Side-chain replacements in an antibody Fv against HlyU

The target is the transcriptional activator HlyU from Alphaproteobacteria.

Target sequence: MSLFAKLFGGKSKPDATPKPESKPELYAADFRIFVEPIKEANGYRVAARIEKDIDGVTKTHMMIRADTMSSEDDARVASLHKAQVFIDQMGDGIFG

Starting Fv, numbered sequentially along each chain: VH: QITLKESGPTLVKPTQTLTLTCTFSGFSYIIDGTLESWIRQPPGKALEWLASINDNDNIFYNPSLKSRLTVTKDTSKNQVVLTMTNMDPVDTATYYCARQEDDGFEYWGQGTLVTVSS VL: DIQMTQSPSSLSTSVGDRVTITCRASQDIKFVLAWYQQKPGKAPKLLIYDASIRQSGVASRFSGSGSGTDFTFTISSLQPEDVATYFCQQTYKYPYTFGQGTKLEIK

Predicted structure:
Amino acid sequence: MSLFAKLFGGKSKPDATPKPESKPELYAADFRIFVEPIKEANGYRVAARIEKDIDGVTKTHMMIRADTMSSEDDARVASLHKAQVFIDQMGDGIFG
Amino acid sequence: QITLKESGPTLVKPTQTLTLTCTFSGFSYIIDGTLESWIRQPPGKALEWLASINDNDNIFYNPSLKSRLTVTKDTSKNQVVLTMTNMDPVDTATYYCARQEDDGFEYWGQGTLVTVSS
Amino acid sequence: DIQMTQSPSSLSTSVGDRVTITCRASQDIKFVLAWYQQKPGKAPKLLIYDASIRQSGVASRFSGSGSGTDFTFTISSLQPEDVATYFCQQTYKYPYTFGQGTKLEIK
Repeated sequence: MSLFAKLFGGKSKPDATPKPESKPELYAADFRIFVEPIKEANGYRVAARIEKDIDGVTKTHMMIRADTMSSEDDARVASLHKAQVFIDQMGDGIFG
Repeated sequence: QITLKESGPTLVKPTQTLTLTCTFSGFSYIIDGTLESWIRQPPGKALEWLASINDNDNIFYNPSLKSRLTVTKDTSKNQVVLTMTNMDPVDTATYYCARQEDDGFEYWGQGTLVTVSS
Repeated sequence: DIQMTQSPSSLSTSVGDRVTITCRASQDIKFVLAWYQQKPGKAPKLLIYDASIRQSGVASRFSGSGSGTDFTFTISSLQPEDVATYFCQQTYKYPYTFGQGTKLEIK
């Protein structure tokens, strides 16, 4: 039993809707970029999940960078731009 | 504290092969998109990027020098090794190893001057 | 290959003056441009990355701007310790390339 279920006793408010999973940004030759900065104690780490379907298999790369931003919006912008640059440099090589 | 140090010969004769080792330390966290690189600077001239190896062991070479360069990595020793064949006096330069953790080279070794002469 | 053209090649000015150095890329490099300071006998030191982001521990008098092909580096008030050669670099595409440098001196 989760702490939330215990605290609320199963009587949740109508507006306690979970945040939907982020919509991917499409980029160059069927790459999908899911902008997913990582919340940390003192800011947001630049990060994105990059996916592409290759030969019927979804390939995934978790991009995690050293840089952090104080604002989530700044981290999202940086995460998208760095993912795009990484794809420009590596192409399908991003998947190993 | 991340540190880098180049080691290897400082004098090489024309046609010989140069082998330089970069030993790095002070980092232990998982980040993506890092590059260990070799960059040289002839006396009084601009920096020239030679080669890089990323955290997935993909290797990138300067096309103008690709036939002469080999980069290898030994993660157990925290070392990246540059081999450059058929050295010529025009290859006289300070050779740096450097590390990119973001969109610039944040960490540099002190550099080693390699002189190529008879 | 992307050529990086720096201007001016050398500059002599006074303490307290504003210094501006430009860098032009032969192709669009988005924002992926860095600025380095190099003092005689030393390795380069990263000052600015991604065109405008100051590296940690770098004095606030150093700044950068631009995108695409045209980039500017500024020292708002020149200090004696800023005597150095300054280089731009793109890391957008391989091969990575550097500008020829700007040698900065104090009168």

All structures and binding outcomes here come from computed models of the complex, not from measurements.

Q: Heavy Ile31, in CDR-H1, rests against target Arg65 and Ala66. What does the replacement I31Y do?

A: The variant is expected to be a much stronger binder and becomes the running best. Tyrosine keeps those contacts, extends to target Ile64 and Arg45, and hydrogen bonds to Arg45. Nearby, heavy Asp102 gains a salt bridge to target Arg65, and heavy Asp32 meets target Phe86. The ring probably covers more surface while bringing a polar tip within reach of Arg45.

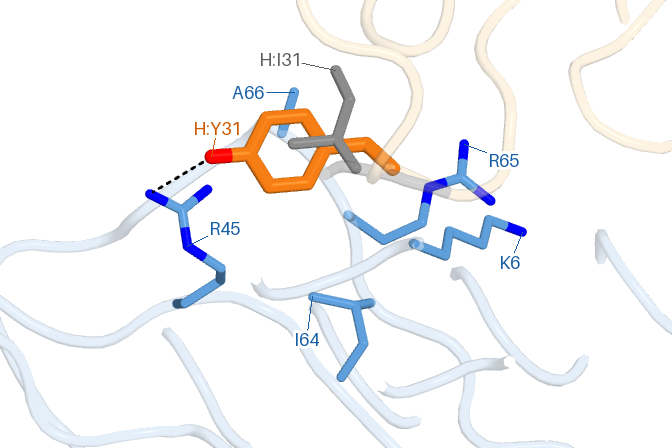
Heavy I31Y, with the old side chain in gray overlaid on the new pose, the new one in orange, and target Lys6, Arg45, Ile64, Arg65 and Ala66 in blue. In every panel, a dashed line is a polar contact in that particular model; some don't hold up in repeat predictions, and the text doesn't count them.

Q: In the same loop, heavy Tyr29 has no lasting contact with the target. How does Y29R fare?

A: Predicted binding is about the same, so tyrosine stays. The arginine lies near target Arg45, a like charge, while heavy Asp102 gains a hydrogen bond to the backbone of target Ala66. These effects may be small or may cancel.

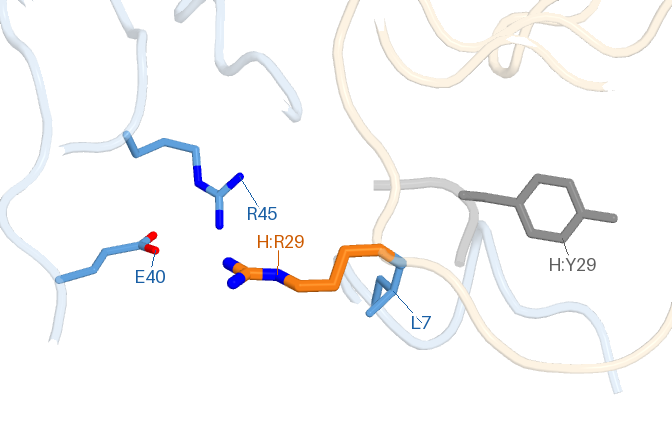
Heavy Y29R, with the old binder overlaid on the new pose, near target Leu7, Glu40 and Arg45.

Q: Heavy Asp32 hydrogen bonds to target His61, lies against Met63 and Phe86, and makes backbone hydrogen bonds with Ile64 and Arg65. What happens with D32W?

A: A much weaker binder is expected. Tryptophan still bonds to target His61 and the Ile64 backbone and touches Phe86, but loses Met63 and Arg65. Its bulk probably keeps the loop from settling closely along the target strand.

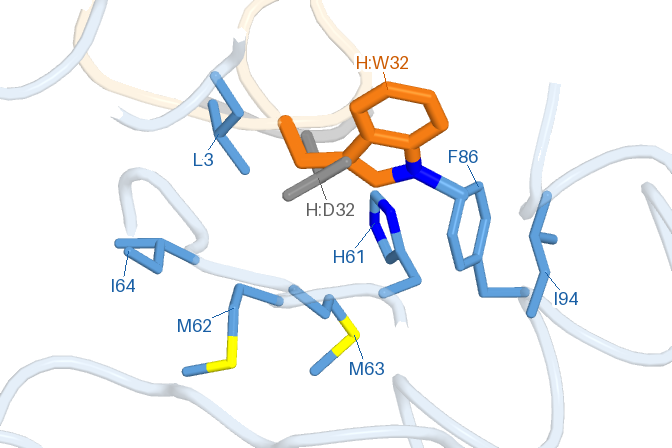
Heavy D32W among target His61, Met62, Met63, Ile64 and Phe86.

Q: Light Tyr92, in CDR-L3, leans on target Val85 and Asp88, hydrogen bonds to Asp88, and bonds to Gln89 through its backbone. What follows from Y92I?

A: This variant is expected to be a weaker binder than the running best. Isoleucine retains target Val85 and Gln89 but lets go of Asp88, which forms a salt bridge with light Lys30. That pairing apparently cannot make up for the ring and hydroxyl.

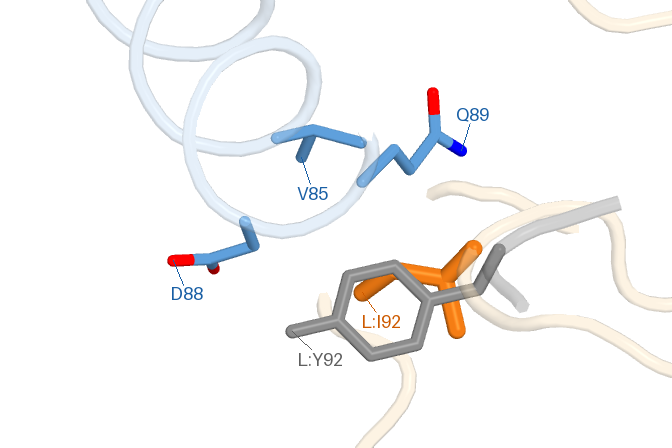
Light Y92I beside target Val85, Asp88 and Gln89.

Q: What if heavy Tyr29, which has no regular target partner, loses its hydroxyl through Y29F?

A: Little change in binding is predicted, and the running best stands. Phenylalanine touches target Leu7, but this hydrophobic contact outside the main site seems to add little.

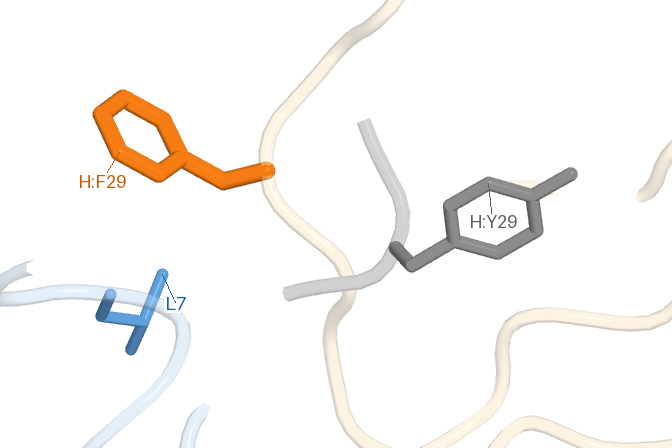
Heavy Y29F, with the old binder overlaid on the new pose, beside target Leu7.

Q: Heavy Asp32 sits along the target stretch from His61 to Arg65 and against Phe86. How does D32V compare?

A: The models point to a much weaker binder. Valine keeps only the backbone pairing with target Ile64. It cannot hydrogen bond to target His61 through its side chain, and its branched, nonpolar shape probably fits poorly here.

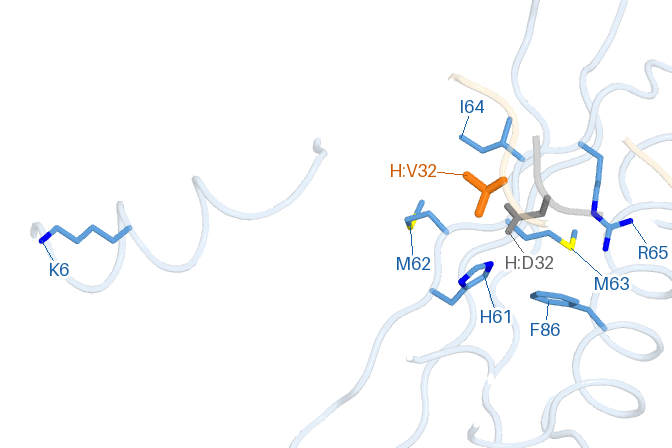
Heavy D32V with target His61, Met63, Ile64, Arg65 and Phe86.

Q: Y29N puts a small amide in place of heavy Tyr29, a ring with no steady hold on the target. What is the effect?

A: The variant is expected to be about as strong a binder as the running best and is not kept. Asparagine finds no partner either, suggesting that the ring is dispensable in this version of the loop.

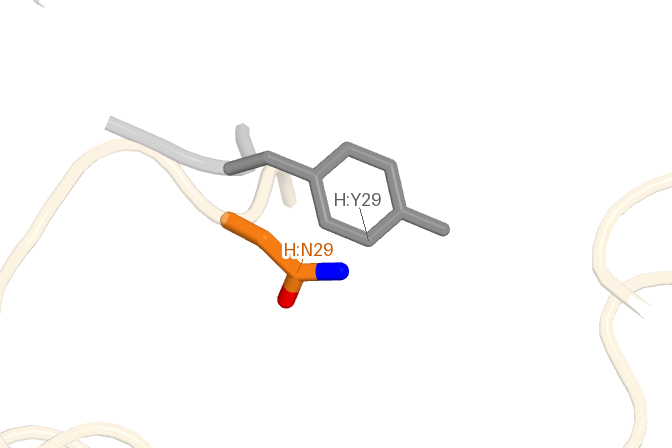
Heavy Y29N, with no target residue near enough to be drawn.

Q: Heavy Tyr31 covers target Arg45, Ile64, Arg65 and Ala66 and hydrogen bonds to Arg45. What does Y31Q bring?

A: It is expected to give a far weaker binder. Glutamine reaches only target Arg65 and Ala66, the Fv shifts its pose, and heavy Asp102 no longer presses against target Lys82. A polar tip without the broad, rigid ring appears insufficient.

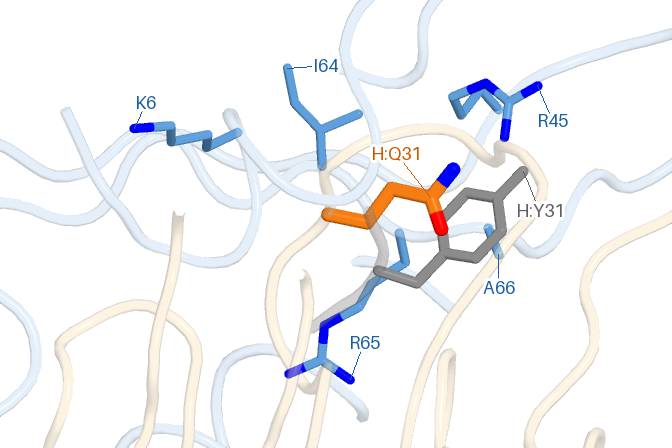
Heavy Y31Q facing target Arg45, Ile64, Arg65 and Ala66.

Q: Heavy Asp102, in CDR-H3, forms salt bridges with target Arg65 and Lys82. It also bonds to the backbone of target Asp67, close to that residue's like charge. How does D102Q turn out?

A: A weaker binder is expected. Glutamine merely rests against target Asp67, the salt bridges vanish, and light Tyr49 loses its hydrogen bond to Asp67. Heavy Asp32 also loses target Arg65 and Phe86. Attraction to the basic residues likely outweighs any repulsion the aspartate suffers.

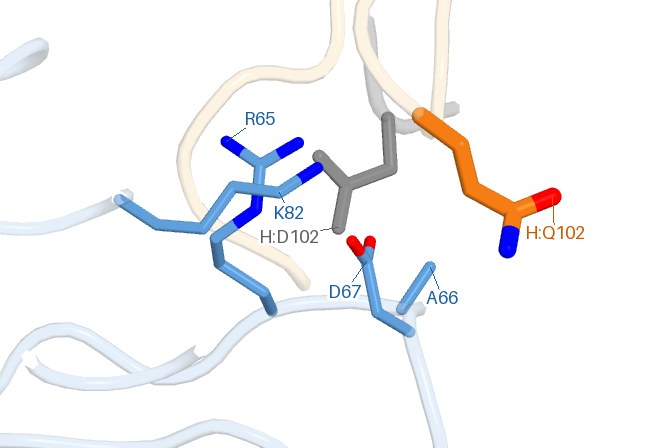
Heavy D102Q amid target Arg65, Ala66, Asp67 and Lys82.

Q: Its neighbor, heavy Asp103, also pairs with target Arg65 and Lys82. What comes of lengthening it with D103E?

A: Expected binding is essentially unchanged, and aspartate is retained. Glutamate makes the same salt bridges, so charge seems to matter more than exact reach.

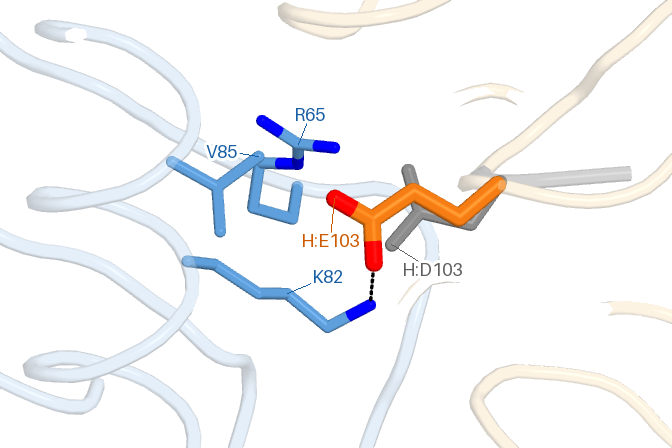
Heavy D103E near target Arg65, Lys82 and Val85.

Q: Heavy Asp32 contacts target His61, Met63, Ile64, Arg65 and Phe86. What about D32S?

A: This variant is expected to be a stronger binder and becomes the running best, carrying heavy I31Y with it. Serine preserves the hydrogen bond to target His61, the packing against Met63 and Phe86, and its own backbone's bonds to Ile64 and Arg65. Heavy Asp102 adds a bond to the backbone of target Ala66. A small hydroxyl may satisfy the histidine without placing a charge beside hydrophobic side chains.

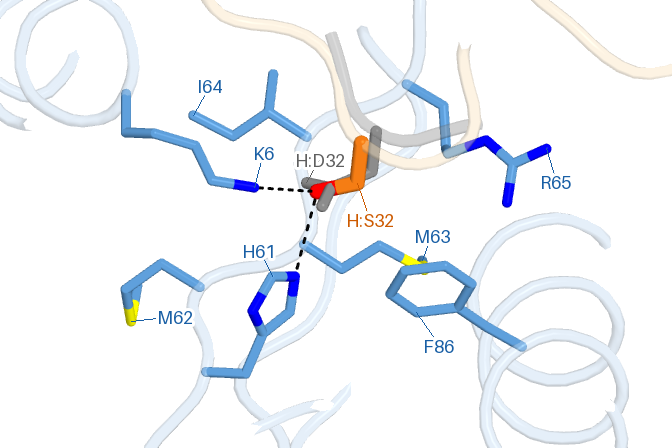
Heavy D32S alongside target His61, Met63, Ile64, Arg65 and Phe86.

Q: Light Ile53, in CDR-L2, only grazes target Asp67 and Met69. What does I53K do?

A: Neither a stronger nor a weaker binder is expected, so isoleucine stays. Lysine lies against those residues, forms a salt bridge with target Asp67 and bonds to the Thr68 backbone. The cost of ordering and desolvating a flexible, charged side chain may offset these additions.

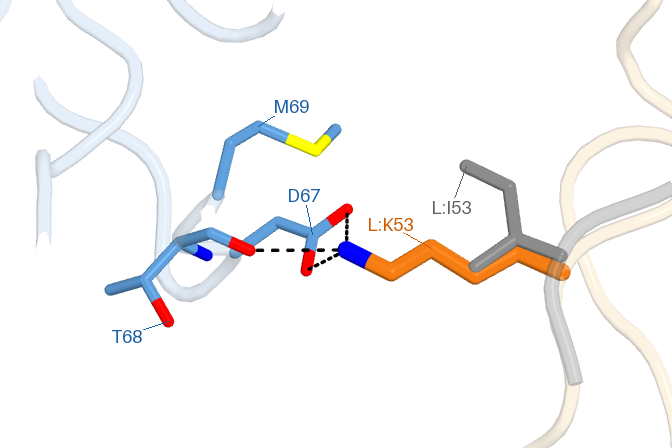
Light I53K next to target Asp67, Thr68 and Met69.

Q: Heavy Asn58, in CDR-H2, brushes target Met90. How does N58K fare?

A: Predicted binding stays level with the running best, and the replacement is not carried forward. Lysine makes no persistent target contact, which suggests that the brush with Met90 contributes little.

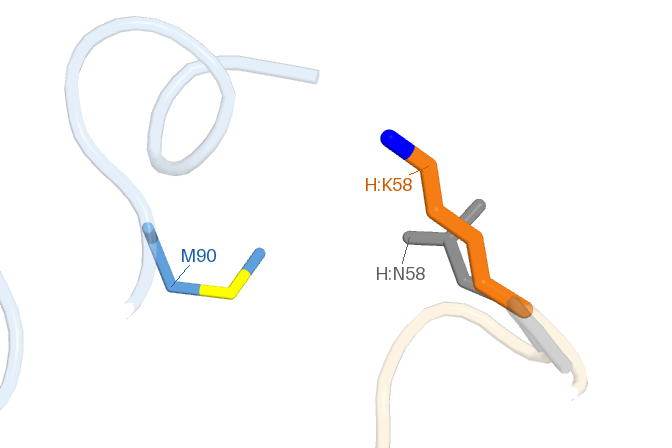
Heavy N58K near target Met90.

Q: With serine now at heavy position 32, heavy Tyr29 still lacks a steady target contact. What happens with Y29H?

A: The variant is expected to be a weaker binder. Histidine has no partner either. Heavy Ile30 picks up target Leu7, but heavy Asp102 loses its bond to target Ala66, and light Lys30 leaves target Val85. The effect is probably indirect, perhaps through the shape of the loop.

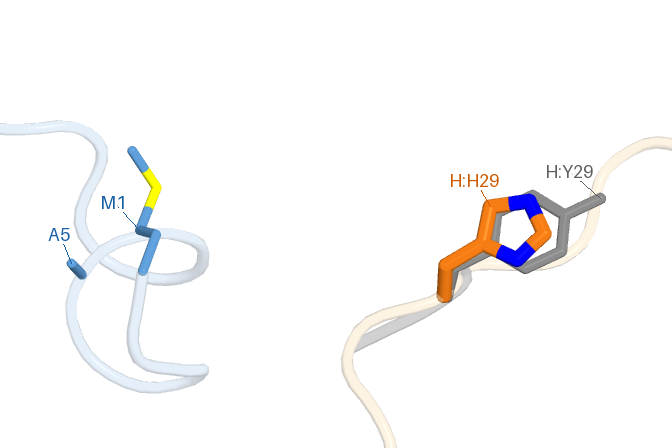
Heavy Y29H with target Met1 and Ala5.

Q: How does Y29R, replacing the same unengaged heavy tyrosine, behave alongside heavy Ser32?

A: This time a weaker binder is expected. Arginine holds no target residue, and the pose moves. Heavy Ser32 gains a bond to the backbone of target Ile64, but heavy Asp102 loses contacts with target Ala66 and Asp67, as does light Lys30 with target Val85. The effect of this replacement seems to depend on the rest of the loop.

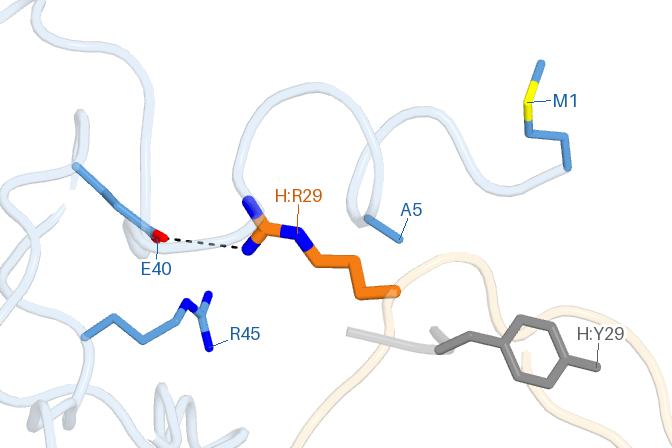
Heavy Y29R with target Met1, Ala5, Glu40 and Arg45.

Q: Light Tyr92 meets the target helix at Val85, Asp88 and Gln89. What is the result of Y92A?

A: The prediction is a much weaker binder. Alanine keeps only the backbone bond to target Gln89. Light Lys30 again pairs with target Asp88, while heavy Tyr31 loses its bond to target Arg45 and heavy Asp102 packs less closely. Together with Y92I, this suggests that covering Val85 and engaging Asp88 each matter.

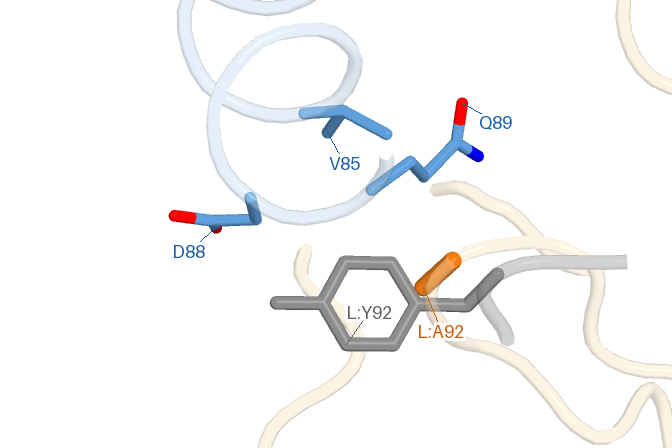
Light Y92A opposite target Val85, Asp88 and Gln89.

Q: Heavy Tyr29 makes no consistent contact with the target. What does a branched side chain do there, in Y29I?

A: It is expected to make a far weaker binder. Isoleucine just skims target Lys6 and Leu7. Heavy Ser32 gains bonds to the backbone of target Met62 and Ile64 but leaves Phe86, and heavy Tyr31 loses its bond to target Arg45. The isoleucine's own contacts do not explain the drop; a rearranged CDR-H1 might.

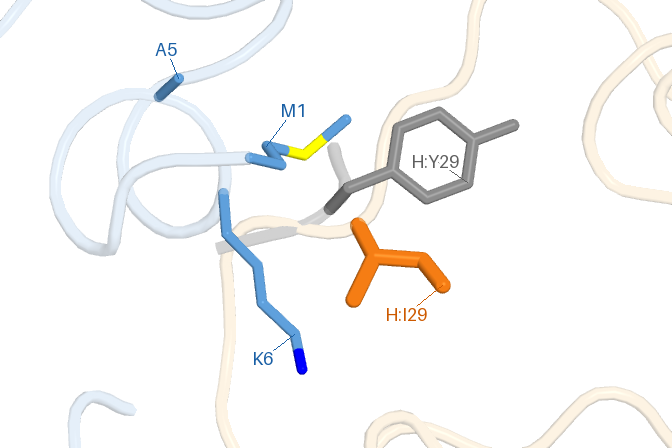
Heavy Y29I near target Met1, Ala5 and Lys6.

Q: Heavy Tyr31 hydrogen bonds to target Arg45 and lies across it, Ile64, Arg65 and Ala66. How does Y31L compare?

A: Against the running best, a much weaker binder is expected. Leucine keeps target Ile64, Arg65 and Ala66 but misses Arg45. Heavy Ser32 also loses target Phe86, and heavy Asp102 loses contacts with target Ala66 and Asp67. Isoleucine and glutamine miss Arg45 too, so reaching it is probably central to tyrosine's advantage.

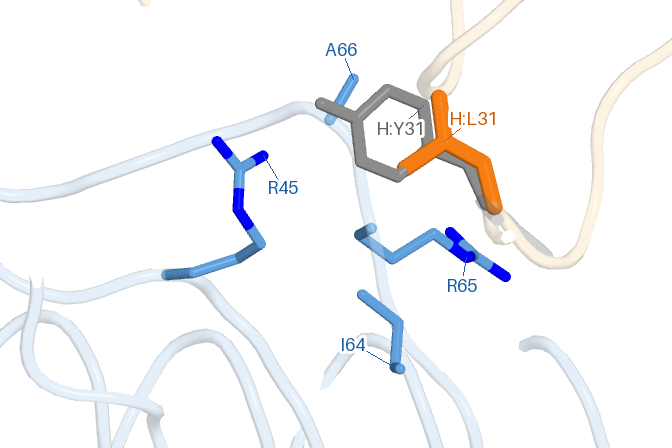
Heavy Y31L facing target Arg45, Ile64, Arg65 and Ala66.

The best design overall carries heavy I31Y and heavy D32S. Its interface is predicted with confidence, and it is expected to be a much stronger binder than the starting Fv.

Final sequence: VH: QITLKESGPTLVKPTQTLTLTCTFSGFSYIYSGTLESWIRQPPGKALEWLASINDNDNIFYNPSLKSRLTVTKDTSKNQVVLTMTNMDPVDTATYYCARQEDDGFEYWGQGTLVTVSS VL: DIQMTQSPSSLSTSVGDRVTITCRASQDIKFVLAWYQQKPGKAPKLLIYDASIRQSGVASRFSGSGSGTDFTFTISSLQPEDVATYFCQQTYKYPYTFGQGTKLEIK

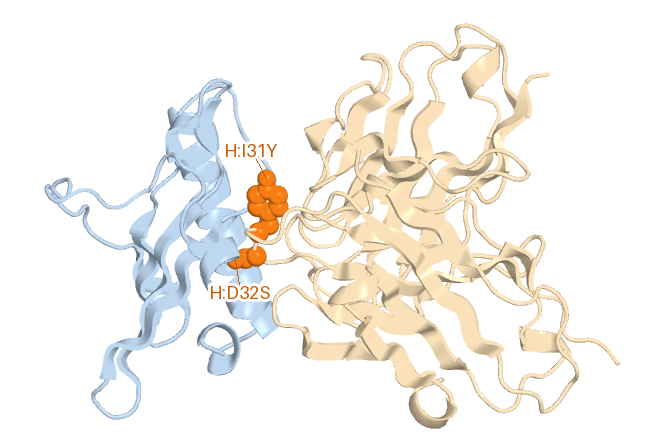
The whole final complex, with the target in pale blue, the binder in pale orange, and the side chains from heavy I31Y and D32S as orange spheres.

Against this target, the predictions favor tyrosine at heavy 31, spanning target Arg45 and Ile64 to Ala66, and a small polar residue at heavy 32, with serine the best tried, bonding to target His61 beside Met63 and Phe86. They favor acidic side chains facing target Arg65 and Lys82: aspartate at heavy 102, and aspartate or glutamate at heavy 103. On the target helix, they favor tyrosine at light 92, covering Val85 and bonding to Asp88.

The predictions argue against bulky or nonpolar residues at heavy 32, a neutral amide at heavy 102, and giving up the tyrosine at heavy 31 or light 92. Lysine at light 53 or heavy 58 brings no predicted gain, even where it adds a salt bridge. Heavy Tyr29 is best left in place: although it has no steady target contact, every replacement tried alongside heavy Ser32 is expected to weaken binding.